# A helical minibinder against the ribonuclease VapC

The target, VapC from Alphaproteobacteria: MFSLDATTVVDFLRRPSPELVQRMAAAQRAGDLVICAVVLFELSYGAARKAHPTHLDRLNDFLDGGVTVLELDTADAWAAGQIRAELERNGQGIGPFDTLIAGQAKRRGLTLVTSNIREFARVPGLALEDWRA

The starting binder, 88 residues long: MARRRGLSPEAQARVAFFRLYFRLLRDPEHREAFVDGIGDEDLENIVEYFSDEEIRDGLSYLDEADRRRMMRRLDAVARRLRRRRRRR

Predicted complex (target, then binder):
């Protein structure tokens, strides 16, 4: 199961590499695509802010294409809070939305797919991939 | 073009995914990535769920060389699917 962050979804919809197309299509065929509800928030804000109907239509079509939106549950919130506290104690804090995304992915045993590898690599035990390359 | 009644939720999701991609081909930024990135398993789904007219329309934004290459791949995949059906 692959949890996509906003950077990966935006790259796919705007200017994908051949590898991103291959990996996305293979994961979609396997039923392995999820996004955190916080990622949906980021995507919907980005699309609505541009005020261009094509951006919202592309996002809606993507979500209809076999992507499961995972709600943030109580256990995800607890895990994210503990990760945030640990990273802050070590001076390695990441953004609060990224902490929620990482916390859900780690707790649920998901591989997080992102172009922000350096930021998310601060989270111990989080499986990461970057499909750009 | 029309969604078929009786398709499984999984098949409907695959159809929606490829409809999205056919629309993305209107943007030049997507064309090379599609041609180079799409695999034969995905082309099997395209042959399975889309009419010849839908496929021609979806690929119409590719240049002629890439469109011919994709059509040759689709024909090869269609022949392979017909052979599998004959084997029971």
């Amino acid at each position: 199961m692959f949890s996509l962050d906003a950077t990966t979804v935006v790259d796919f919809l705007r200017r994908p590499s051949p590898e991103l197309v291959q990996r996305m299509a293979a994961a979609q065929r396997a039923g392995d695509l999820v996004i955190c509800a916080v990622v949906l928030f980021e995507l919907s804000y980005g699309a609505a802010r541009k005020a261009h109907p094509t951006h919202l239509d592309r996002l809606n079509d993507f979500l209809d294409g076999g992507v499961t939106v995972l709600e943030l549950d109580t256990a995800d919130a607890w895990a994210a809070g503990q990760i945030r506290a640990e990273l802050e104690r070590n001076g390695q804090g990441i953004g609060p939305f990224d902490t929620l995304i990482a916390g859900q992915a780690k707790r649920r045993g998901l591989t997080l797919v992102t172009s922000n590898i350096r930021e998310f690599a601060r989270v111990p035990g989080l499986a990461l991939e970057d499909w750009r390359a | 073009m029309a969604r078929r009644r009786g398709l499984s939720p999984e098949a409907q999701a695959r159809v929606a995914f490829f409809r999205l991609y056919f629309r993305l081909l209107r943007d030049p930024e997507h064309r090379e990535a599609f041609v180079d990135g799409i695999g034969d398993e995905d082309l099997e789904n395209i042959v399975e769920y889309f009419s010849d007219e839908e496929i021609r329309d979806g690929l119409s934004y590719l240049d002629e060389a890439d469109r011919r290459r994709m059509m040759r791949r689709l024909d090869a995949v269609a022949r392979r699917l017909r052979r599998r059906r004959r084997r029971r």

The site on the target comprises a helical stretch from Phe12 to Arg29, interrupted by a loop at Arg15 to Ser17, and a second stretch from Arg58 to Gly66. The binder's first helix lies against both stretches, its second covers the loop and target Pro18, and its third reaches target Arg29.

All structures and effects described here come from a predictive model, and real binding may differ. Each mutant carries one replacement and is compared with the running best, initially the starting binder.

## The third helix and target Arg29

D42E lengthens binder Asp42, which forms a salt bridge with target Arg29. The replacement is predicted to be tolerated, with no clear gain, and is not kept. Glutamate preserves the bridge and also touches target Ala25, suggesting that either acid can reach the arginine.

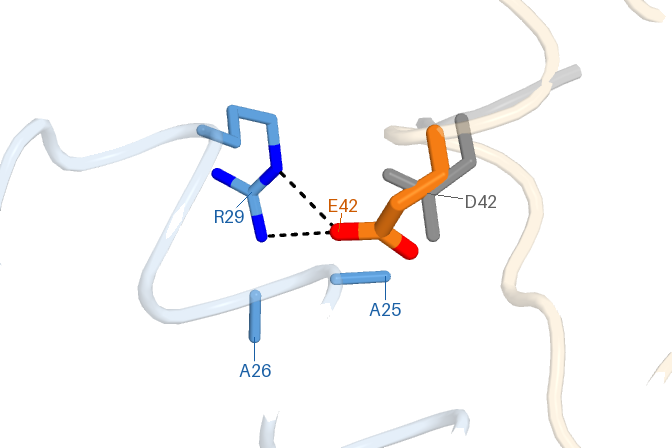
D42E near target Ala25, Ala26 and Arg29, with the old side chain gray, the new one orange and target residues blue. These views use one predicted model apiece and draw its polar contacts as dashes; the text follows the consensus of the predictions, so the two can differ.

## The first helix across both stretches

Binder Leu20 rests against target Asp61 and Phe62, and L20Q makes it polar. Predicted affinity is essentially unchanged, so leucine stays. Glutamine retains the contact with Asp61 but leaves Phe62, which implies that this hydrophobic contact is dispensable.

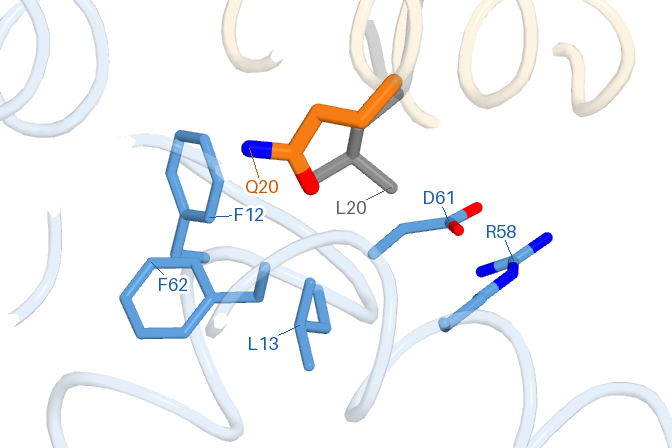
L20Q beside target Phe12, Leu13, Arg58, Asp61 and Phe62.

F17Y adds a hydroxyl to binder Phe17, whose ring sits among target Phe12, Met24, Ala25 and Gln28. The change is predicted to be neutral and is set aside. Tyrosine keeps those neighbors, reaches target Gly65 and hydrogen-bonds to the backbone of Ala25. The new bond may merely repay the cost of taking the hydroxyl out of water.

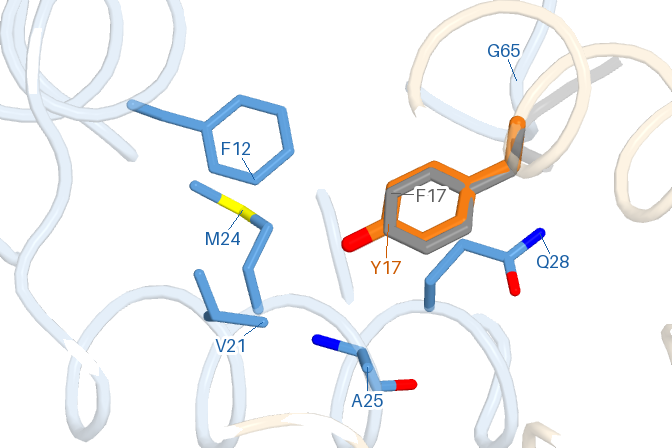
F17Y among target Phe12, Val21, Met24, Ala25, Gln28 and Gly65.

L24I exchanges binder Leu24, which lies against target Arg58, for its isomer. This is predicted to impair binding severely. Isoleucine still touches Arg58, and binder Leu20 gains contact with target Leu13 and Arg58, so the contacts offer no clear explanation. Branching next to the backbone may fit this helical position poorly.

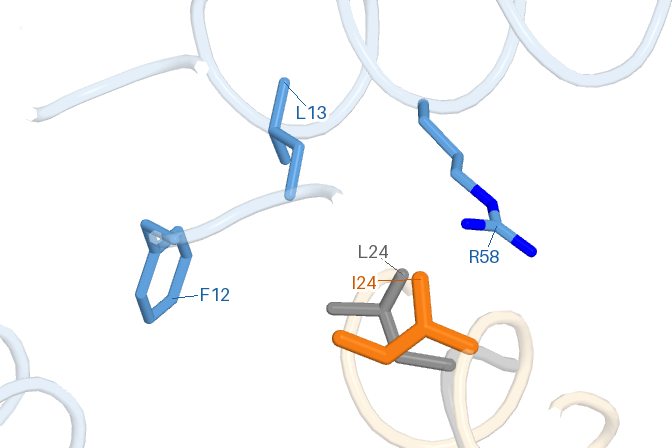
L24I beside target Phe12, Leu13 and Arg58.

## The second helix and the target loop

Binder Ala33 faces target Pro16, Ser17 and Pro18, and A33W replaces its methyl group with an indole. Predicted affinity decreases sharply. The model cannot place this mutant on the target reliably, so its contacts are unknown. Most likely, the helix lies too close to the loop to admit a large side chain.

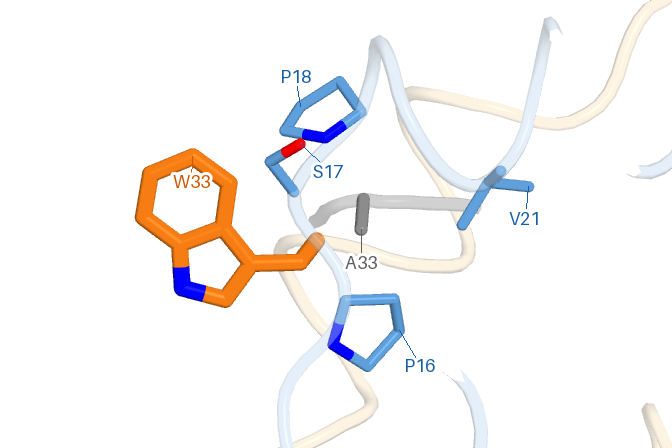
A33W at target Pro16, Ser17, Pro18 and Val21.

E29K reverses the charge of binder Glu29, which lies along target Arg15 and forms a salt bridge with it. The reversal is predicted to have little effect and is not adopted. Lysine loses the bridge but still lies against Arg15. An ion pair may contribute little here if water competes for both charges.

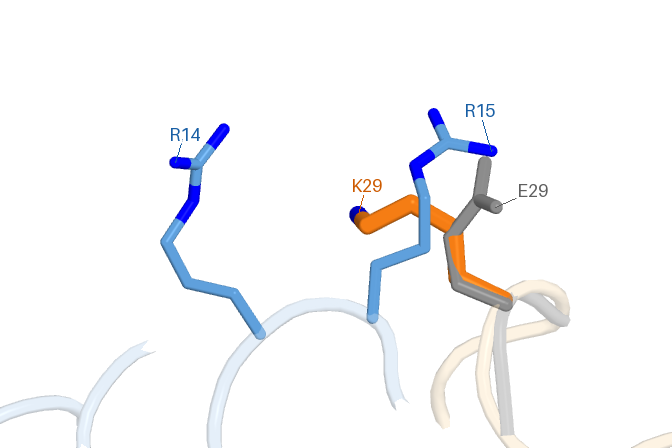
E29K beside target Arg14 and Arg15.

## Along the first helix, from target Gln28 to Asp64

R14T shortens binder Arg14, which only grazes target Gln28. The replacement is predicted to improve binding, and this mutant becomes the running best. Threonine hydrogen-bonds to Gln28, while binder Ile38 comes into contact with target Val21. A short polar side chain probably makes this bond with less loss of freedom than a long, flexible arginine would.

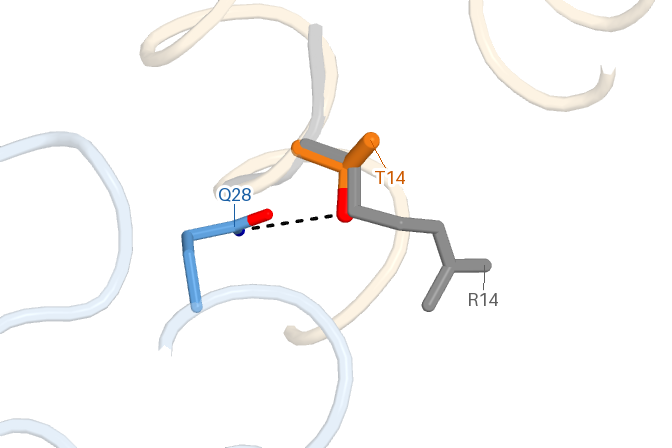
R14T next to target Gln28.

In the running best, which now carries Thr14, binder Ala13 touches target Gly65. A13G removes its methyl group. Predicted affinity hardly moves, and alanine is retained. Glycine only brushes target Gln28, Asp64, Gly65 and Gly66, so the methyl contact appears to add little.

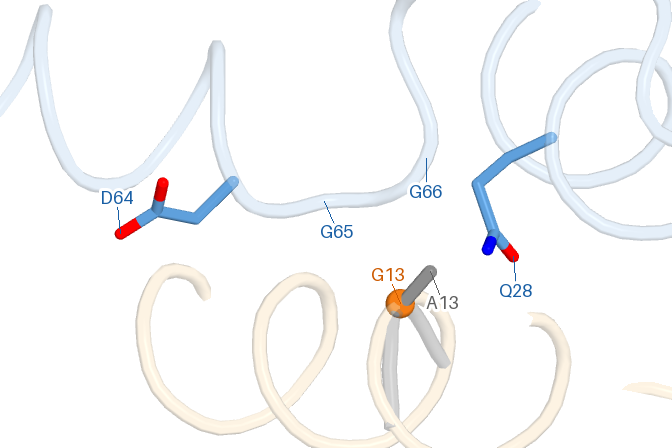
A13G near target Gln28, Asp64, Gly65 and Gly66.

L24F puts an aromatic ring in place of binder Leu24, the neighbor of target Arg58. The mutant is predicted to bind far more weakly. The ring reaches target Phe12 and Leu13 as well as Arg58, but binder His30 loses contact with Leu13, and binder Ile38 with target Val21. Together with the isoleucine result, this suggests that the position needs the shape of leucine, and that hydrophobicity alone is insufficient.

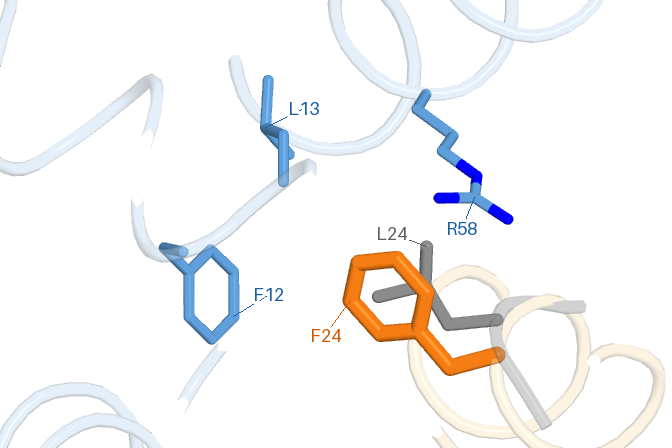
L24F against target Phe12, Leu13 and Arg58.

Binder Arg23 forms a salt bridge with target Asp61, and R23A truncates it. This is predicted to be tolerated, though it brings no advantage and is not carried forward. Alanine loses the bridge and only skims target Arg58. Like the pair at binder Glu29, this one seems expendable.

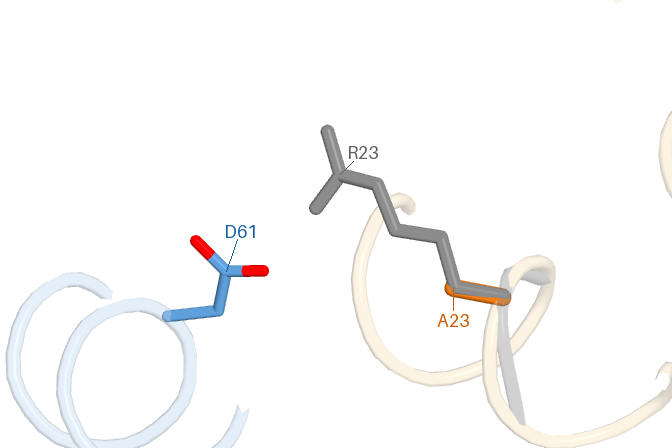
R23A opposite target Asp61.

A16I enlarges binder Ala16, which touches target Asp64. Predicted binding stays about level, leaving the running best unchanged. Isoleucine extends to target Asp61 and Gly65, while binder Ile38 slips from target Val21. There seems to be room here, but an acidic surface probably offers a hydrocarbon little reward.

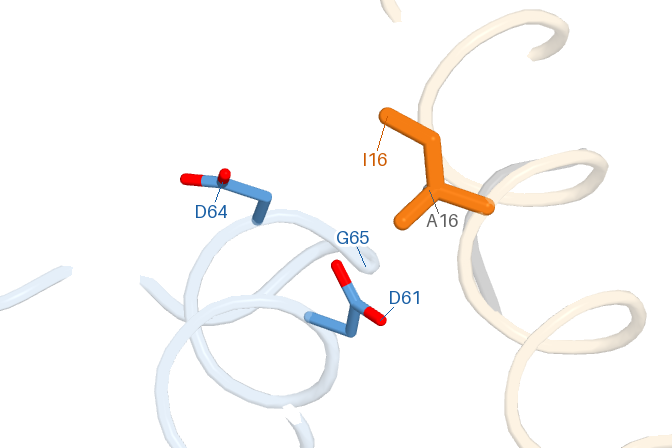
A16I beside target Asp61, Asp64 and Gly65.

## The target helix from Pro18 to Arg29

D42L replaces binder Asp42, the salt-bridge partner of target Arg29, with an uncharged side chain of similar size. It is predicted to be highly damaging. Leucine lies against target Ala25, Ala26 and Arg29, and binder Glu44 takes up a bridge to the arginine. Farther away, binder His30 loses its contact with target Leu13 and its hydrogen bond to the backbone of target Arg14. Since glutamate is tolerated, an acid at position 42 may help hold the whole binder in register.

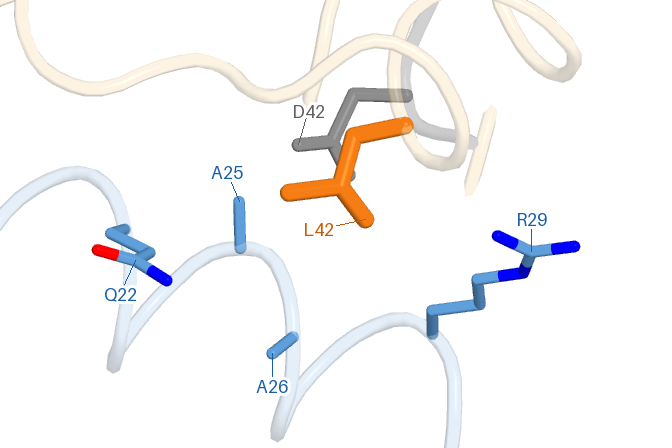
D42L near target Gln22, Ala25, Ala26 and Arg29.

Binder Gly37 makes only glancing contact with target Pro18, Val21 and Gln22, and G37A gives it a methyl group. A steep decrease in predicted affinity follows. Alanine presses on the same residues, while binder Ala33 leaves target Ser17. Binder His30 loses its contact with target Leu13 and trades its backbone partner, target Arg14, for Phe12. The methyl probably acts as a wedge where glycine allows the helices to approach closely.

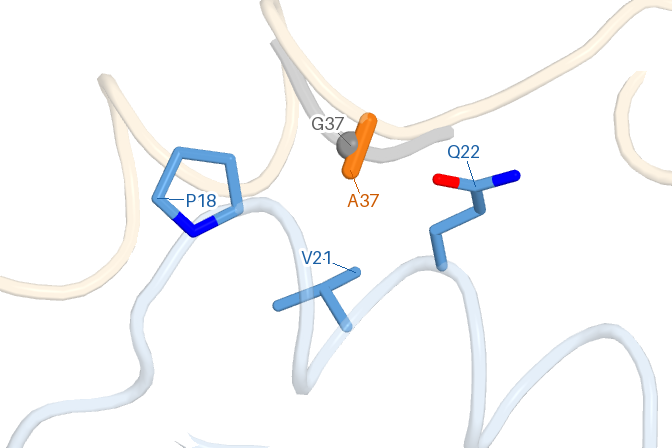
G37A facing target Pro18, Val21 and Gln22.

## The pocket around target Phe62

In the running best, binder Leu20 touches target Arg58, Asp61 and Phe62. L20I moves its branch point toward the backbone, and is predicted to impair binding greatly. Isoleucine gains target Phe12 but gives up Arg58. Binder Leu24 also leaves Arg58, binder Thr14 loses its bond to target Gln28, and binder His30 its bond to the backbone of target Leu13. Because glutamine is tolerated here, the likely cause is the early branch, which may shift the helix.

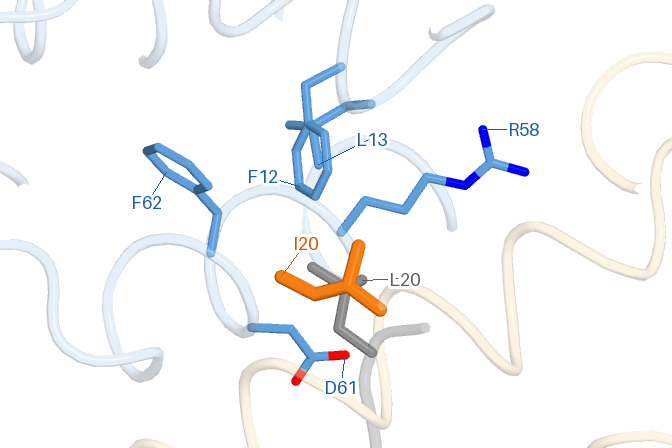
L20I among target Phe12, Leu13, Arg58, Asp61 and Phe62.

## Around target Arg29 and Pro18

E41Q neutralizes binder Glu41, which lies against target Arg29 and forms a salt bridge with it. No appreciable change in binding is predicted, and glutamate remains. The amide keeps the contact and substitutes a hydrogen bond for the bridge, which may suffice while binder Asp42 still supplies a charge.

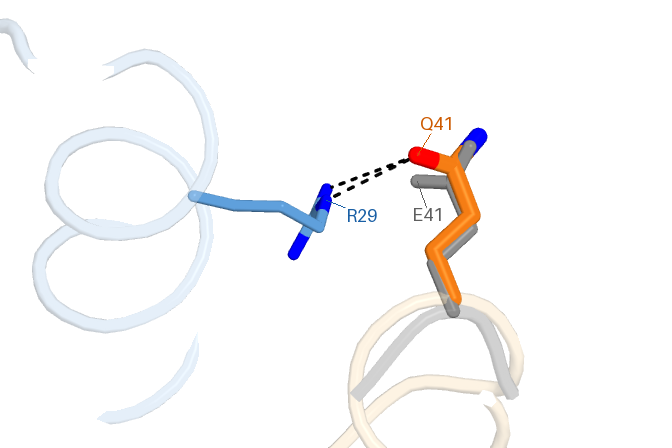
E41Q beside target Arg29.

D36S shortens and neutralizes binder Asp36, which touches target Pro18. The mutant is predicted to bind about as well as the running best and does not displace it. Serine still meets Pro18, although binder Ile38 loses target Val21. Proline offers no charged partner, so the carboxylate presumably has little to do.

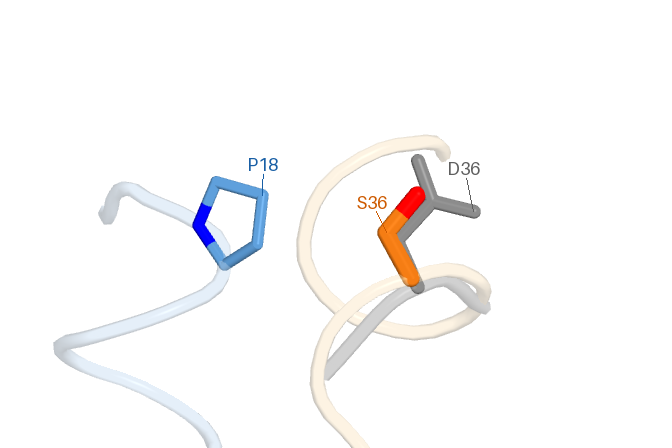
D36S next to target Pro18.

A33M places a long, flexible side chain at binder Ala33, opposite target Pro16, Ser17 and Pro18. Predicted affinity decreases substantially. Methionine touches the same residues, and binder Ile38 leaves target Val21, though that also happens in tolerated mutants. As with tryptophan, crowding against the loop is the plausible cause.

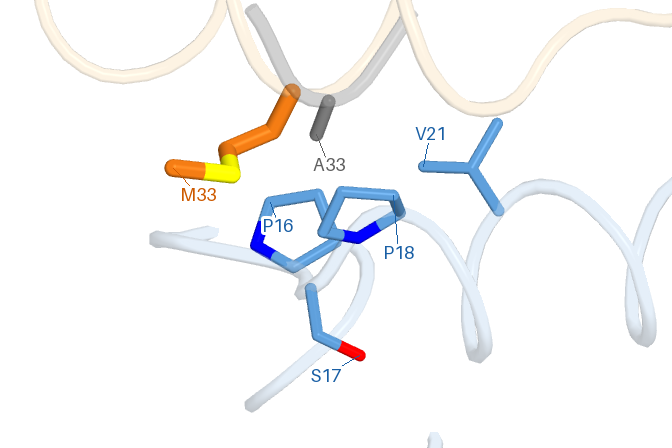
A33M at target Pro16, Ser17, Pro18 and Val21.

## Target Phe12, Val21 and Pro18

Binder Tyr21 lies against target Phe12 and Val21, and Y21L makes it smaller and aliphatic. The replacement is predicted to be advantageous and joins Thr14 in the running best. Leucine keeps Phe12 and gives up Val21, so added contact does not explain the gain. It may fit this hydrophobic patch more easily, with no hydroxyl to accommodate.

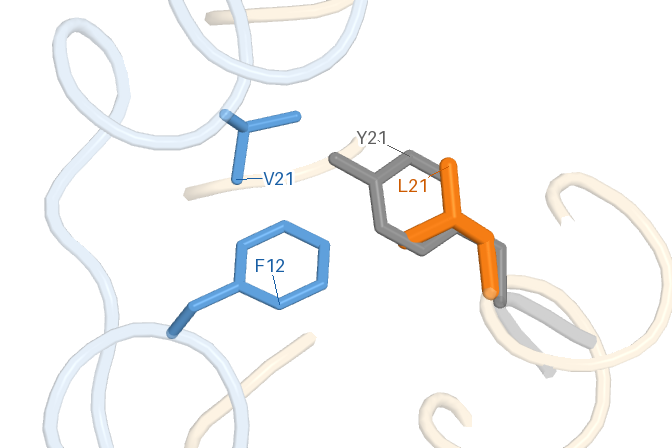
Y21L beside target Phe12 and Val21.

D36E extends binder Asp36, still resting on target Pro18. Predicted affinity is much the same, so aspartate is kept. Glutamate makes the same contact, and together with the serine result this suggests a position with little preference for length or charge.

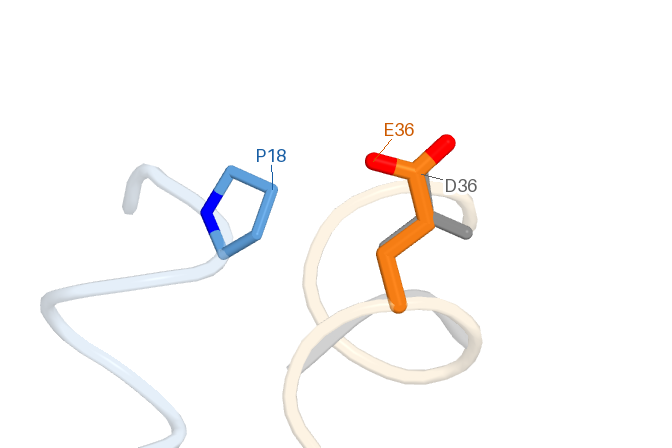
D36E next to target Pro18.

## What VapC asks of a binder

The best design overall carries R14T and Y21L: MARRRGLSPEAQATVAFFRLLFRLLRDPEHREAFVDGIGDEDLENIVEYFSDEEIRDGLSYLDEADRRRMMRRLDAVARRLRRRRRRR

It is predicted to bind far better than the starting binder, and its interface is modelled with confidence.

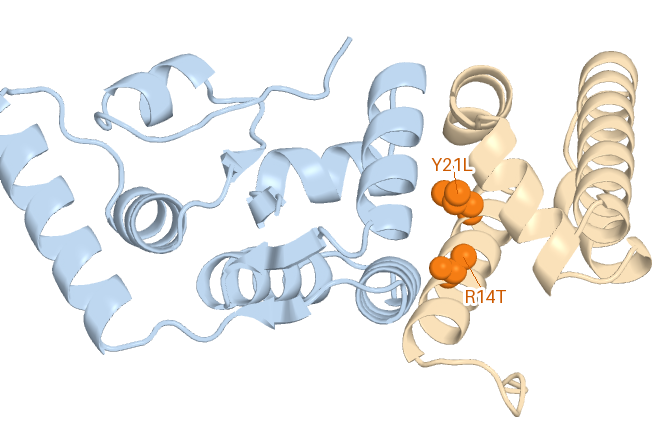
The final complex, with the target pale blue, the binder pale orange and the side chains that differ from the start as orange spheres.

The predictions favor a first helix that presents fitted hydrophobic side chains to the target surface around Phe12, Met24, Arg58 and Phe62. Binder position 17 takes phenylalanine or tyrosine, position 21 prefers leucine to tyrosine, and position 24 prefers leucine to both isoleucine and phenylalanine. Position 20 accepts leucine or glutamine, but isoleucine should be avoided. At position 14, threonine supplies a hydrogen bond to target Gln28.

On the second helix, the predictions favor keeping Ala33 and Gly37 small, apparently so that the binder can lie close to the target from Pro16 to Gln22. Binder His30 hydrogen-bonds to the backbone of target Leu13 and Arg14. It is never itself replaced, but its contacts are disturbed in several mutants with large predicted losses.

Among the salt bridges tested, the predictions single out an acid at binder position 42, facing target Arg29, where leucine should be avoided. Those from binder positions 23, 29 and 41 can each be given up with little predicted cost, and positions 13, 16 and 36 tolerate the replacements tried. Above all, the predictions discourage extra bulk at the closely fitted positions, even when it creates new contacts.